The surface this nanobody covers is mostly a set of beta strands and their connecting loops, with a little helix at the edge. It offers several arginines, some acidic side chains, a phenylalanine and a loop bearing proline and alanine. It belongs to our target, an AbrB/MazE/SpoVT family DNA-binding domain-containing protein from Gammaproteobacteria.

Target sequence: MKLRIKDNSIRLRLTRGEVDMLRDDGVVAATTGFPGGRQLRYRVESSPASVNPAAFLSDNAVTVRLPESTVASWATSEQVSMPGEQVLDDGSQLKILVEKDFACLTEREEEDESDMFPHPEAGSGNC

Starting nanobody: EVQLVESGGRLVRTGGSLRLSCAASGFTFRDYEMGWFRQAPGKEREVVAAIEAISGWTTHASFVKGRFTISRDNAKNTVYLQMNSLKPEDTAVYYCAANAYNTRDTGRSKWYWGQGTQVTVSS

Modelled complex:
């Protein structure tokens, strides 16, 4: 499972097996270890208590929670992405994106890439 | 042993108010997400509100439109649903629920349910 954090945005990319675990078990998680026995945990949940996509930070864990019906339809369809937005306490927005992890086949239409270095493997799939 | 016991359901008039309580035992209450769900006759069970364990972040279904407020008291192991401006369509059995995992778990999600409390709103 891949985690990307950029400004007020969170993206999680799930492999086929991880999509199946989310559908079947209601949760998929990963950890990154740090010195001193510390961990960053990141997880996606399918929850009957979820109305809209939302993200939480607690106890060194990043959790993205999704409505069960949304996960069920997405997991069995050709749809790649599940977007969401969460309004924070200060009125700013947290953008949430949960996607199937495929090779990069297209450019990102909604990002300004004009200040980026050229991708060394453009068209061959690593994003 | 996980136990969830709802109370406070009764007959009320349209426009009235009611507070539901759910006493929890058999687990470390502050580590669990709590929720209120309802089921009307002939309908599927639906989420009314939920409250996250550590952040305290709340979710409310759009059909309550700020009329209902979920809250928790970790010192009393109790979750509440304050219901205001009640309508006949709010008539249902209301269930307390707890998610058996917390943000520290990587295992399966497991939900525990109470027995329910009847709320009836008369016109």
């Amino acid at each position: 499972m891949k985690l990307r954090i950029k400004d007020n945005s969170i993206r999680l990319r799930l492999t086929r097996g991880e999509v199946d675990m989310l559908r079947d078990d209601g949760v998929v998680a990963a950890t990154t270890g740090f010195p001193g026995g510390r961990q960053l945990r990141y997880r996606v949940e399918s929850s009957p208590a979820s109305v809209n996509p939302a993200a939480f930070l607690s106890d060194n864990a990043v959790t993205v929670r999704l409505p069960e019906s949304t996960v069920a339809s997405w997991a069995t369809s050709e749809q790649v992405s599940m977007p969401g937005e969460q309004v924070l306490d200060d009125g700013s927005q947290l953008k949430i994106l949960v996607e199937k992890d495929f090779a990069c086949l297209t450019e990102r239409e909604e990002e300004d890439e004009s200040d980026m270095f050229p991708h060394p493997e453009a068209g061959s799939g690593n994003c | 042993e996980v136990q969830l016991v709802e109370s406070g359901g009764r007959l009320v008039r349209t426009g009235g108010s009611l507070r539901l309580s759910c006493a929890a035992s058999g687990f470390t209450f502050r580590d669990y997400e709590m929720g209120w769900f309802r089921q009307a006759p002939g309908k599927e069970r639906e989420v009314v509100a939920a409250i996250e364990a550590i952040s305290g972040w709340t979710t409310h279904a759009s059909f309550v439109k700020g009329r209902f407020t979920i809250s928790r008291d970790n010192a009393k192991n109790t979750v509440y649903l304050q219901m205001n401006s009640l309508k006949p369509e709010d008539t249902a059995v209301y269930y307390c629920a707890a998610n058996a995992y917390n943000t520290r778990d990587t295992g399966r999600s497991k939900w525990y349910w109470g027995q329910g409390t009847q709320v009836t709103v008369s016109s």

Residues are numbered sequentially along each chain, without an antibody numbering scheme. All structures and binding effects here are computed rather than measured, and may be mistaken. Each candidate is made by changing the template, the best binder so far, and is compared with it.

Does changing Ala50 to Tyr, in the binder's CDR2 loop, raise predicted binding?

Prediction: It doesn't; it lowers it. Alanine only grazes target Ala49, and with tyrosine the binder has no reliable placement. There may be too little room for a ring.

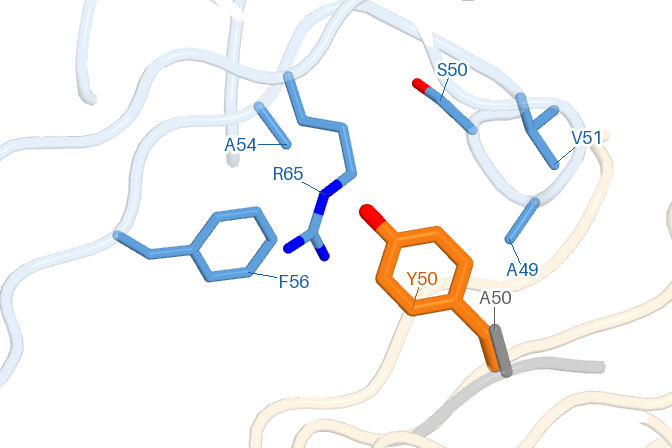
Ala50 to Tyr, with the old side chain gray, the new one orange and target residues, including Ala49, Val51 and Phe56, blue. Only one of the repeated predictions is pictured each time, with dashes for its possible hydrogen bonds; the discussion ignores those that don't recur across predictions.

Does Asp105 to Gln, in CDR3, hurt or help modelled binding?

Prediction: Neither. Both side chains merely brush target Arg41, so the negative charge seems dispensable. Binder Ala50 settles against target Ala49, without evident benefit.

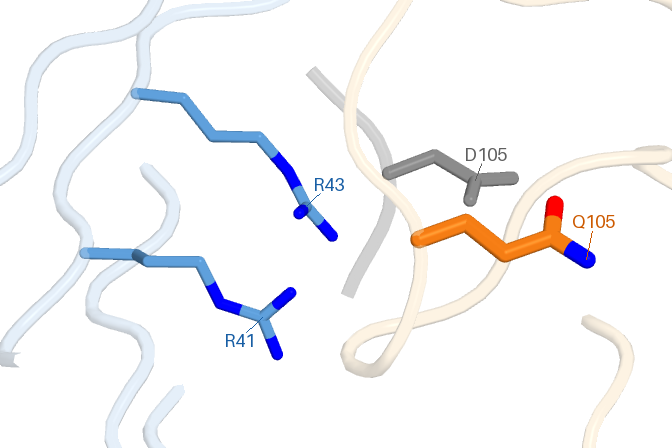
Asp105 to Gln beside target Arg41 and Arg43.

With Arg104 changed to Glu in CDR3, would the binder be expected to hold more firmly?

Prediction: No, about as firmly as before. Arginine lightly touches target Arg41, while glutamate finds no lasting partner. Binder Asp105 and Arg108 gain salt bridges to target Arg41 and Glu68 respectively, and binder Ser109 hydrogen-bonds to target Glu45. Extra contacts need not make a better design.

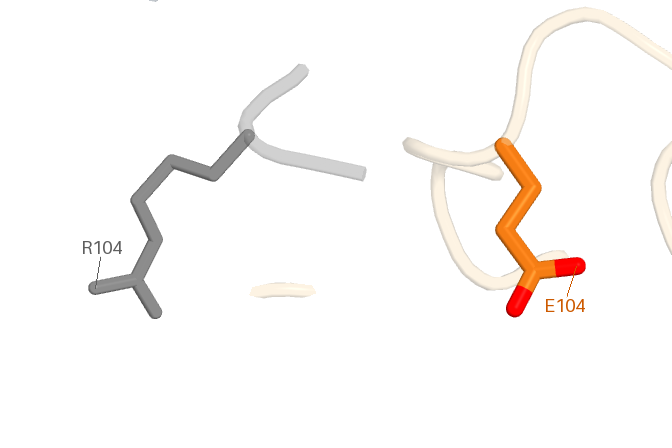
Arg104 to Glu, with the old binder overlaid on the new pose and no target residue near enough to draw.

Does a candidate with Ala50 to Ile and, in CDR3, Asn102 to Ile still hold on as well in the model?

Prediction: No, it holds less well. The template's alanine skims target Ala49, and its asparagine has a backbone hydrogen bond to target Arg43. The candidate cannot be placed with confidence, and we cannot divide the blame.

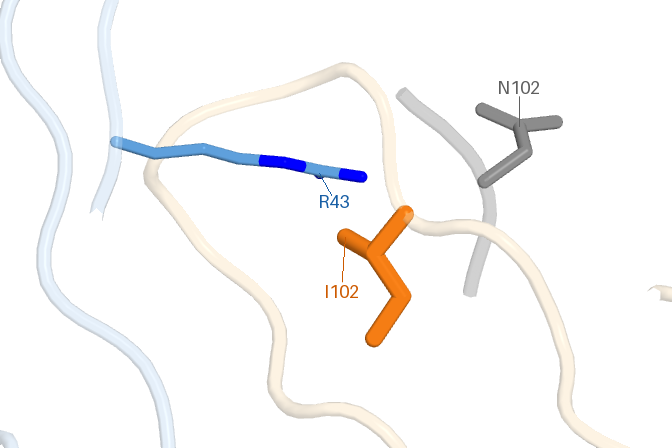
Asn102 to Ile beside target Arg43.

Does Asp105 to Ser outperform the template at computed binding?

Prediction: Yes, it outperforms. A glancing contact with target Arg41 gives way to one with Arg43, which hardly explains the gain. Since glutamine also removes the charge without helping, serine's smallness may matter. Ser105 enters the template.

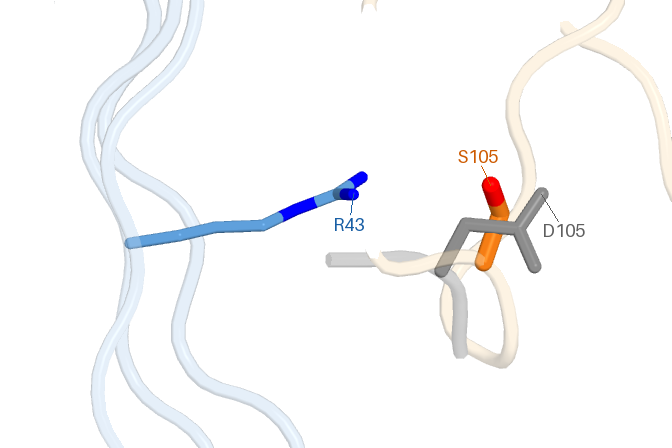
Asp105 to Ser beside target Arg43.

Does Trp57 to Ile, in CDR2, raise predicted binding?

Prediction: It doesn't; it lowers it sharply. Tryptophan lies against target Phe56, Gln86 and Val87, whereas isoleucine yields no convincing complex. A short, branched side chain probably cannot cover what the broad ring covers.

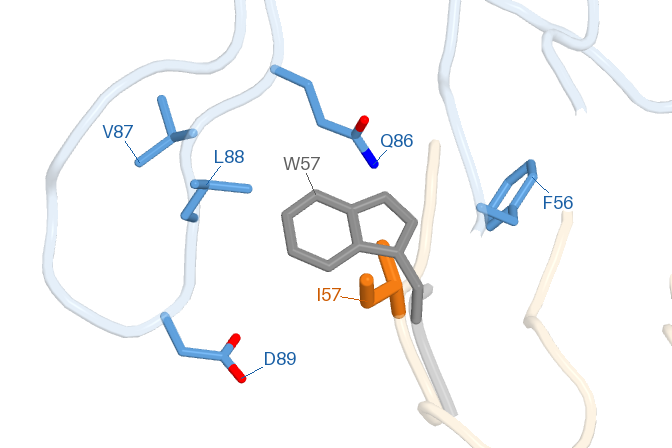
Trp57 to Ile with target Phe56, Gln86 and Val87.

Does Arg108 to Leu, in CDR3, hurt or help modelled binding?

Prediction: It hurts. Arginine rests on target Asp25, and with leucine the binder's position becomes uncertain. A hydrocarbon side chain is plausibly a poor neighbour for this acidic patch.

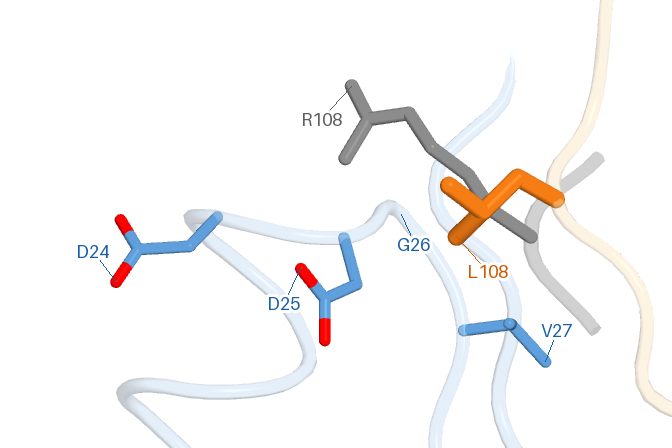
Arg108 to Leu near target Asp24, Asp25 and Val27.

With Ser55 to Gly in CDR2 and Tyr101 to Ile in CDR3, would we expect a firmer hold?

Prediction: No, a far weaker one. In the template, serine just reaches target Phe56 and tyrosine leans on target Glu45. The candidate has no trustworthy placement. A looser loop, a lost ring or both could be responsible.

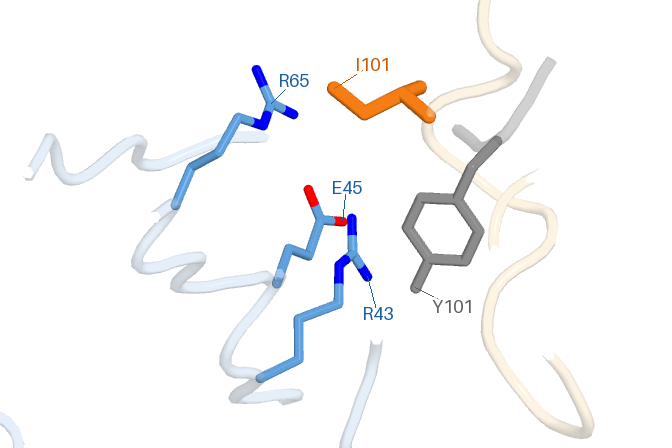
Tyr101 to Ile with target Arg43, Glu45 and Arg65.

Does the Ala50 to Val candidate still hold on as well in the model?

Prediction: No, it holds far less well. Alanine's light touch on target Ala49 gives way to no dependable arrangement at all. Like the tyrosine result, this suggests that space is tight, though size alone does not explain why valine fares so badly.

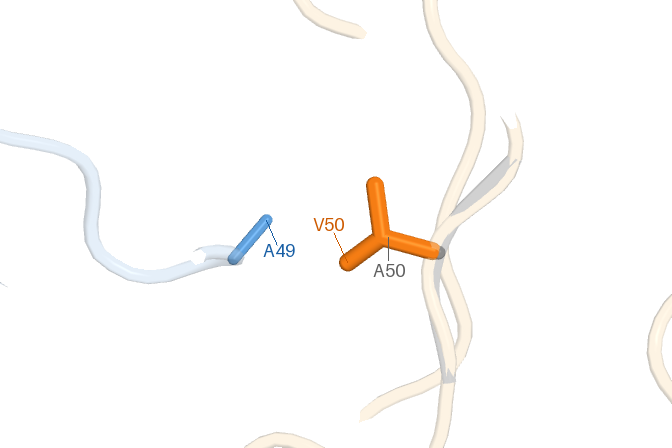
Ala50 to Val beside target Ala49, with the candidate overlaid on the template's pose.

Does Glu52 to Asp, in CDR2, outperform the template at computed binding?

Prediction: No, it underperforms badly. Glutamate lies along target Phe56, while aspartate leaves the complex in doubt. The charge is the same, so glutamate's extra carbon of reach probably matters.

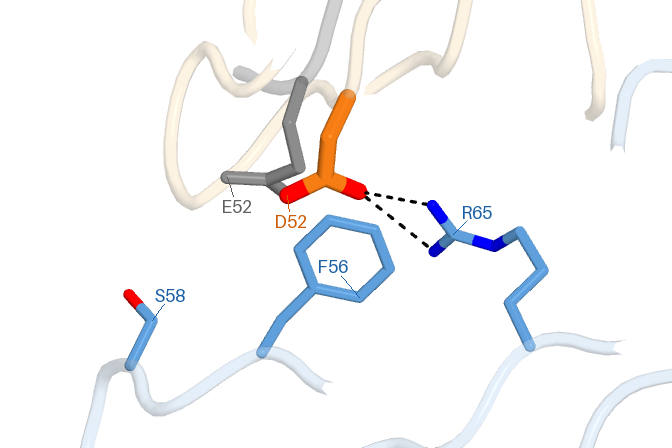
Glu52 to Asp with target Phe56, Ser58 and Arg65.

Does Arg108 to Trp raise predicted binding?

Prediction: It doesn't; it lowers it greatly. Arginine sits against target Asp25, but with tryptophan no clear docking emerges. As with leucine, the positive charge is gone, and the rigid ring may also be hard to accommodate.

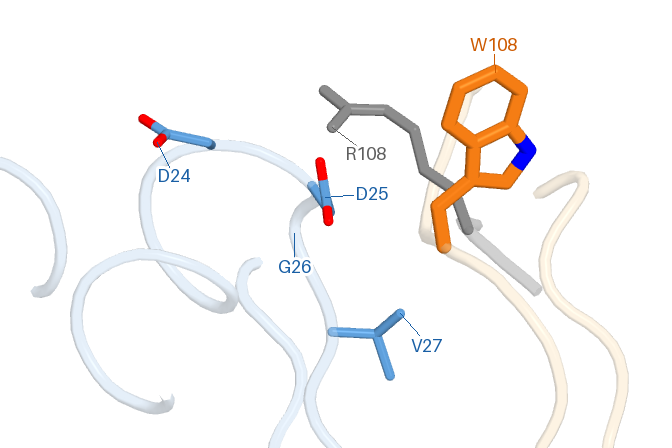
Arg108 to Trp near target Asp24, Asp25 and Val27.

Does Arg108 to Lys hurt or help modelled binding?

Prediction: Neither. Lysine keeps the contact with target Asp25, while binder Ser109 gains a backbone-to-backbone hydrogen bond with that residue and rests on target Gly26. Set beside leucine and tryptophan, this suggests that a long, positive side chain is what counts. The template keeps arginine.

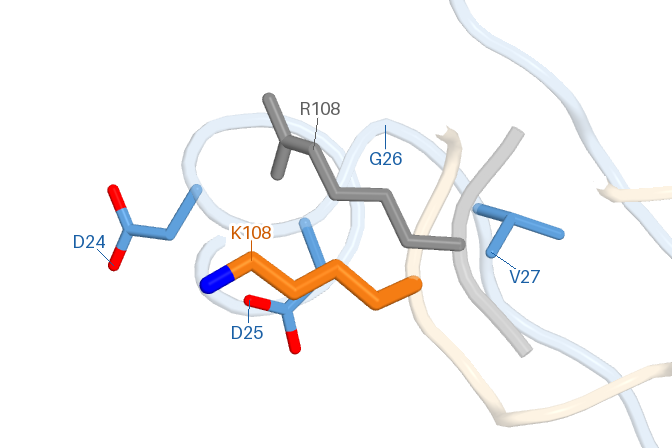
Arg108 to Lys near target Asp24, Asp25 and Gly26.

With Asn102 changed to Asp, would the binder be expected to hold more firmly?

Prediction: Yes, far more firmly. Aspartate itself only brushes target Arg43, giving up asparagine's backbone hydrogen bond. But binder Thr103 now makes a backbone bond to that arginine and adds a hydrogen bond to target Arg41. Binder Arg108 bonds to the backbone of target Arg23, while binder Ile54 eases off target Ser58. A negative charge near the target's arginines may help seat the loop. Asp102 joins Ser105 in the template.

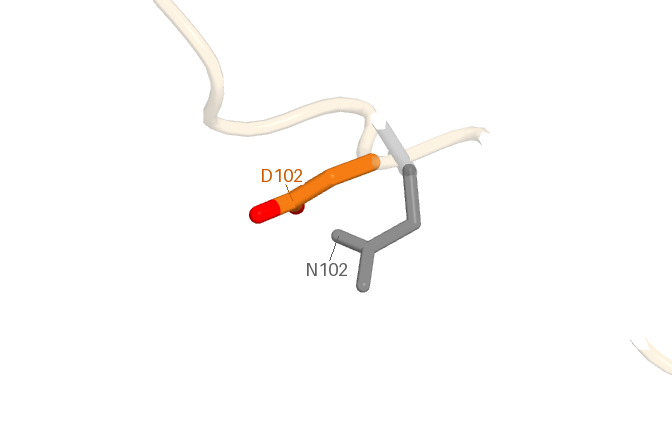
Asn102 to Asp, with no target residue near enough to draw.

Does the candidate with Thr106 to Trp, in CDR3, still hold on as well in the model?

Prediction: No, it holds far less well. Threonine skims target Asp25 and Val27, whereas tryptophan spreads over target Ala29, Arg41, Tyr42 and Arg43. Binder Arg108 gains a salt bridge to target Asp25, but the hydrogen bonds that it and Thr103 have just acquired disappear. The ring seems to win its contacts by displacing the loop.

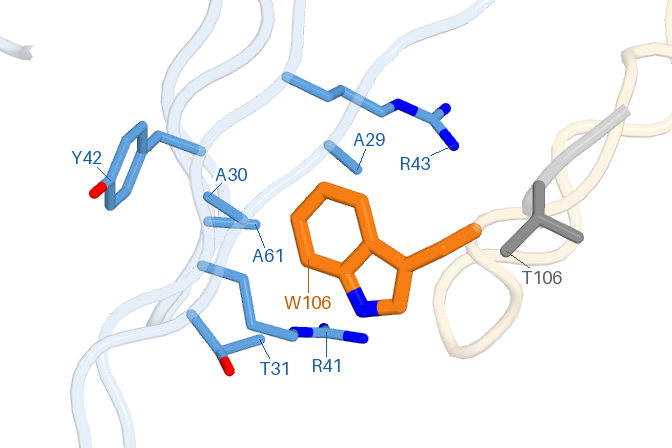
Thr106 to Trp with target Ala29, Arg41, Tyr42 and Arg43.

Does Ser105 to Tyr outperform the template at computed binding?

Prediction: No, it underperforms. Serine by now has a backbone hydrogen bond to target Arg43, which tyrosine only grazes. Binder Arg108 also loses its links to target Arg23 and Glu68. New bonds from binder Glu52 to target Arg65 and binder Asp102 to target Arg43 apparently do not compensate. Again, a small residue seems to suit this position.

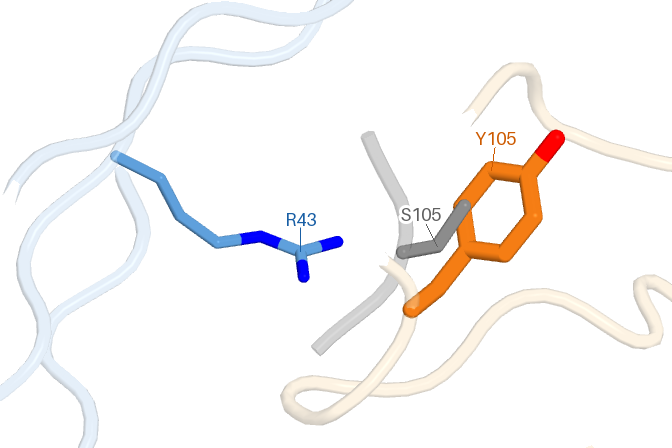
Ser105 to Tyr beside target Arg43.

Does combining Glu52 to Gly with Thr103 to Tyr, in CDR3, raise predicted binding?

Prediction: It doesn't; it lowers it. Glycine gives up glutamate's contact with target Phe56. Tyrosine rests on target Asp59 and Ala61 and makes backbone bonds to target Arg41 and Arg43, but lacks threonine's side-chain bond to Arg41. Binder Arg104 adds a backbone bond to that arginine. Either change could account for the decline.

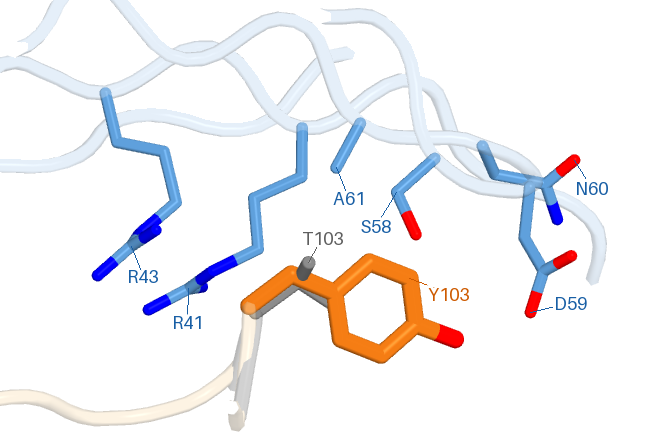
Thr103 to Tyr with target Arg41, Arg43, Asp59 and Ala61.

Does Thr103 to Asp hurt or help modelled binding?

Prediction: It hurts a great deal. Threonine hydrogen-bonds to target Arg41 and Arg43 and sits on Ala61, while aspartate keeps no stable contact. Binder Ile54 returns to target Ser58, but binder Arg108 lets go of target Arg23 and Glu68. Nearby arginines do not guarantee an acid a welcome; perhaps target Asp59 repels it.

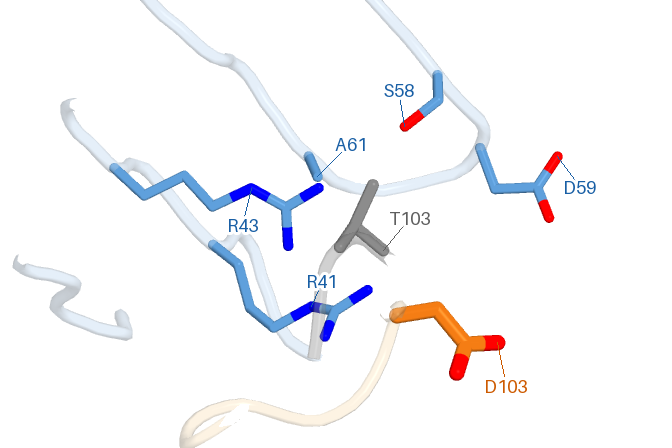
Thr103 to Asp with target Arg41, Arg43, Asp59 and Ala61.

With Ile54 to Glu in CDR2 and Tyr101 to Gln, would we expect a firmer hold?

Prediction: Yes, a firmer one. Isoleucine scarcely meets target Ser58, whereas glutamate hydrogen-bonds to it, plausibly a better match for a polar residue. Glutamine loses tyrosine's hydrogen bond to target Thr63 and only skims target Arg65, whose salt bridge with binder Glu33 also goes. We cannot credit either change alone, and both enter the template.

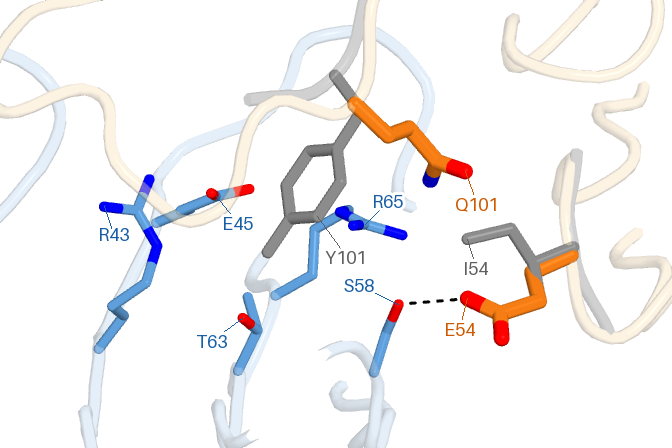
Ile54 to Glu and Tyr101 to Gln with target Ser58, Thr63 and Arg65.

The best design overall therefore carries Glu54, Gln101, Asp102 and Ser105. It is predicted to bind far better than the starting nanobody, and its interface is modelled with confidence.

Final nanobody: EVQLVESGGRLVRTGGSLRLSCAASGFTFRDYEMGWFRQAPGKEREVVAAIEAESGWTTHASFVKGRFTISRDNAKNTVYLQMNSLKPEDTAVYYCAANAQDTRSTGRSKWYWGQGTQVTVSS

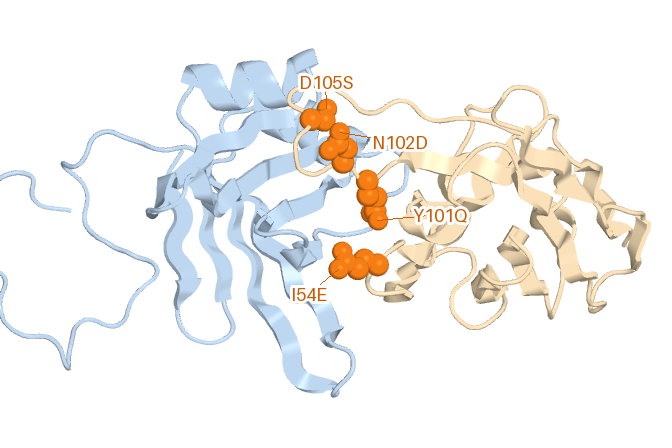
The whole final complex, with the target pale blue, the binder pale orange and side chains that differ from the start as orange spheres.

What, then, does this target want from a binder? The predictions favor a broad ring at binder position 57, against target Ala54, Phe56 and Gln86, with the full length of binder Glu52 also reaching Phe56. Binder Phe37, Val47 and Trp111 cover the target's Pro48 and Ala49 loop, though no candidate tests them.

In CDR3, they favor aspartate at 102, threonine at 103 and a small serine at 105, the latter two supplying hydrogen bonds to the target's Arg41 and Arg43 pair. Position 108 does best with arginine or lysine beside target Asp25. Binder Glu54, bonded to target Ser58, is favored together with Gln101.

They argue against enlarging binder Ala50, shortening Glu52, putting an acid at 103, adding bulky rings at 105 or 106, and making 108 hydrophobic. On this surface, preserving the loop's hydrogen bonds appears to be worth more than adding bulk.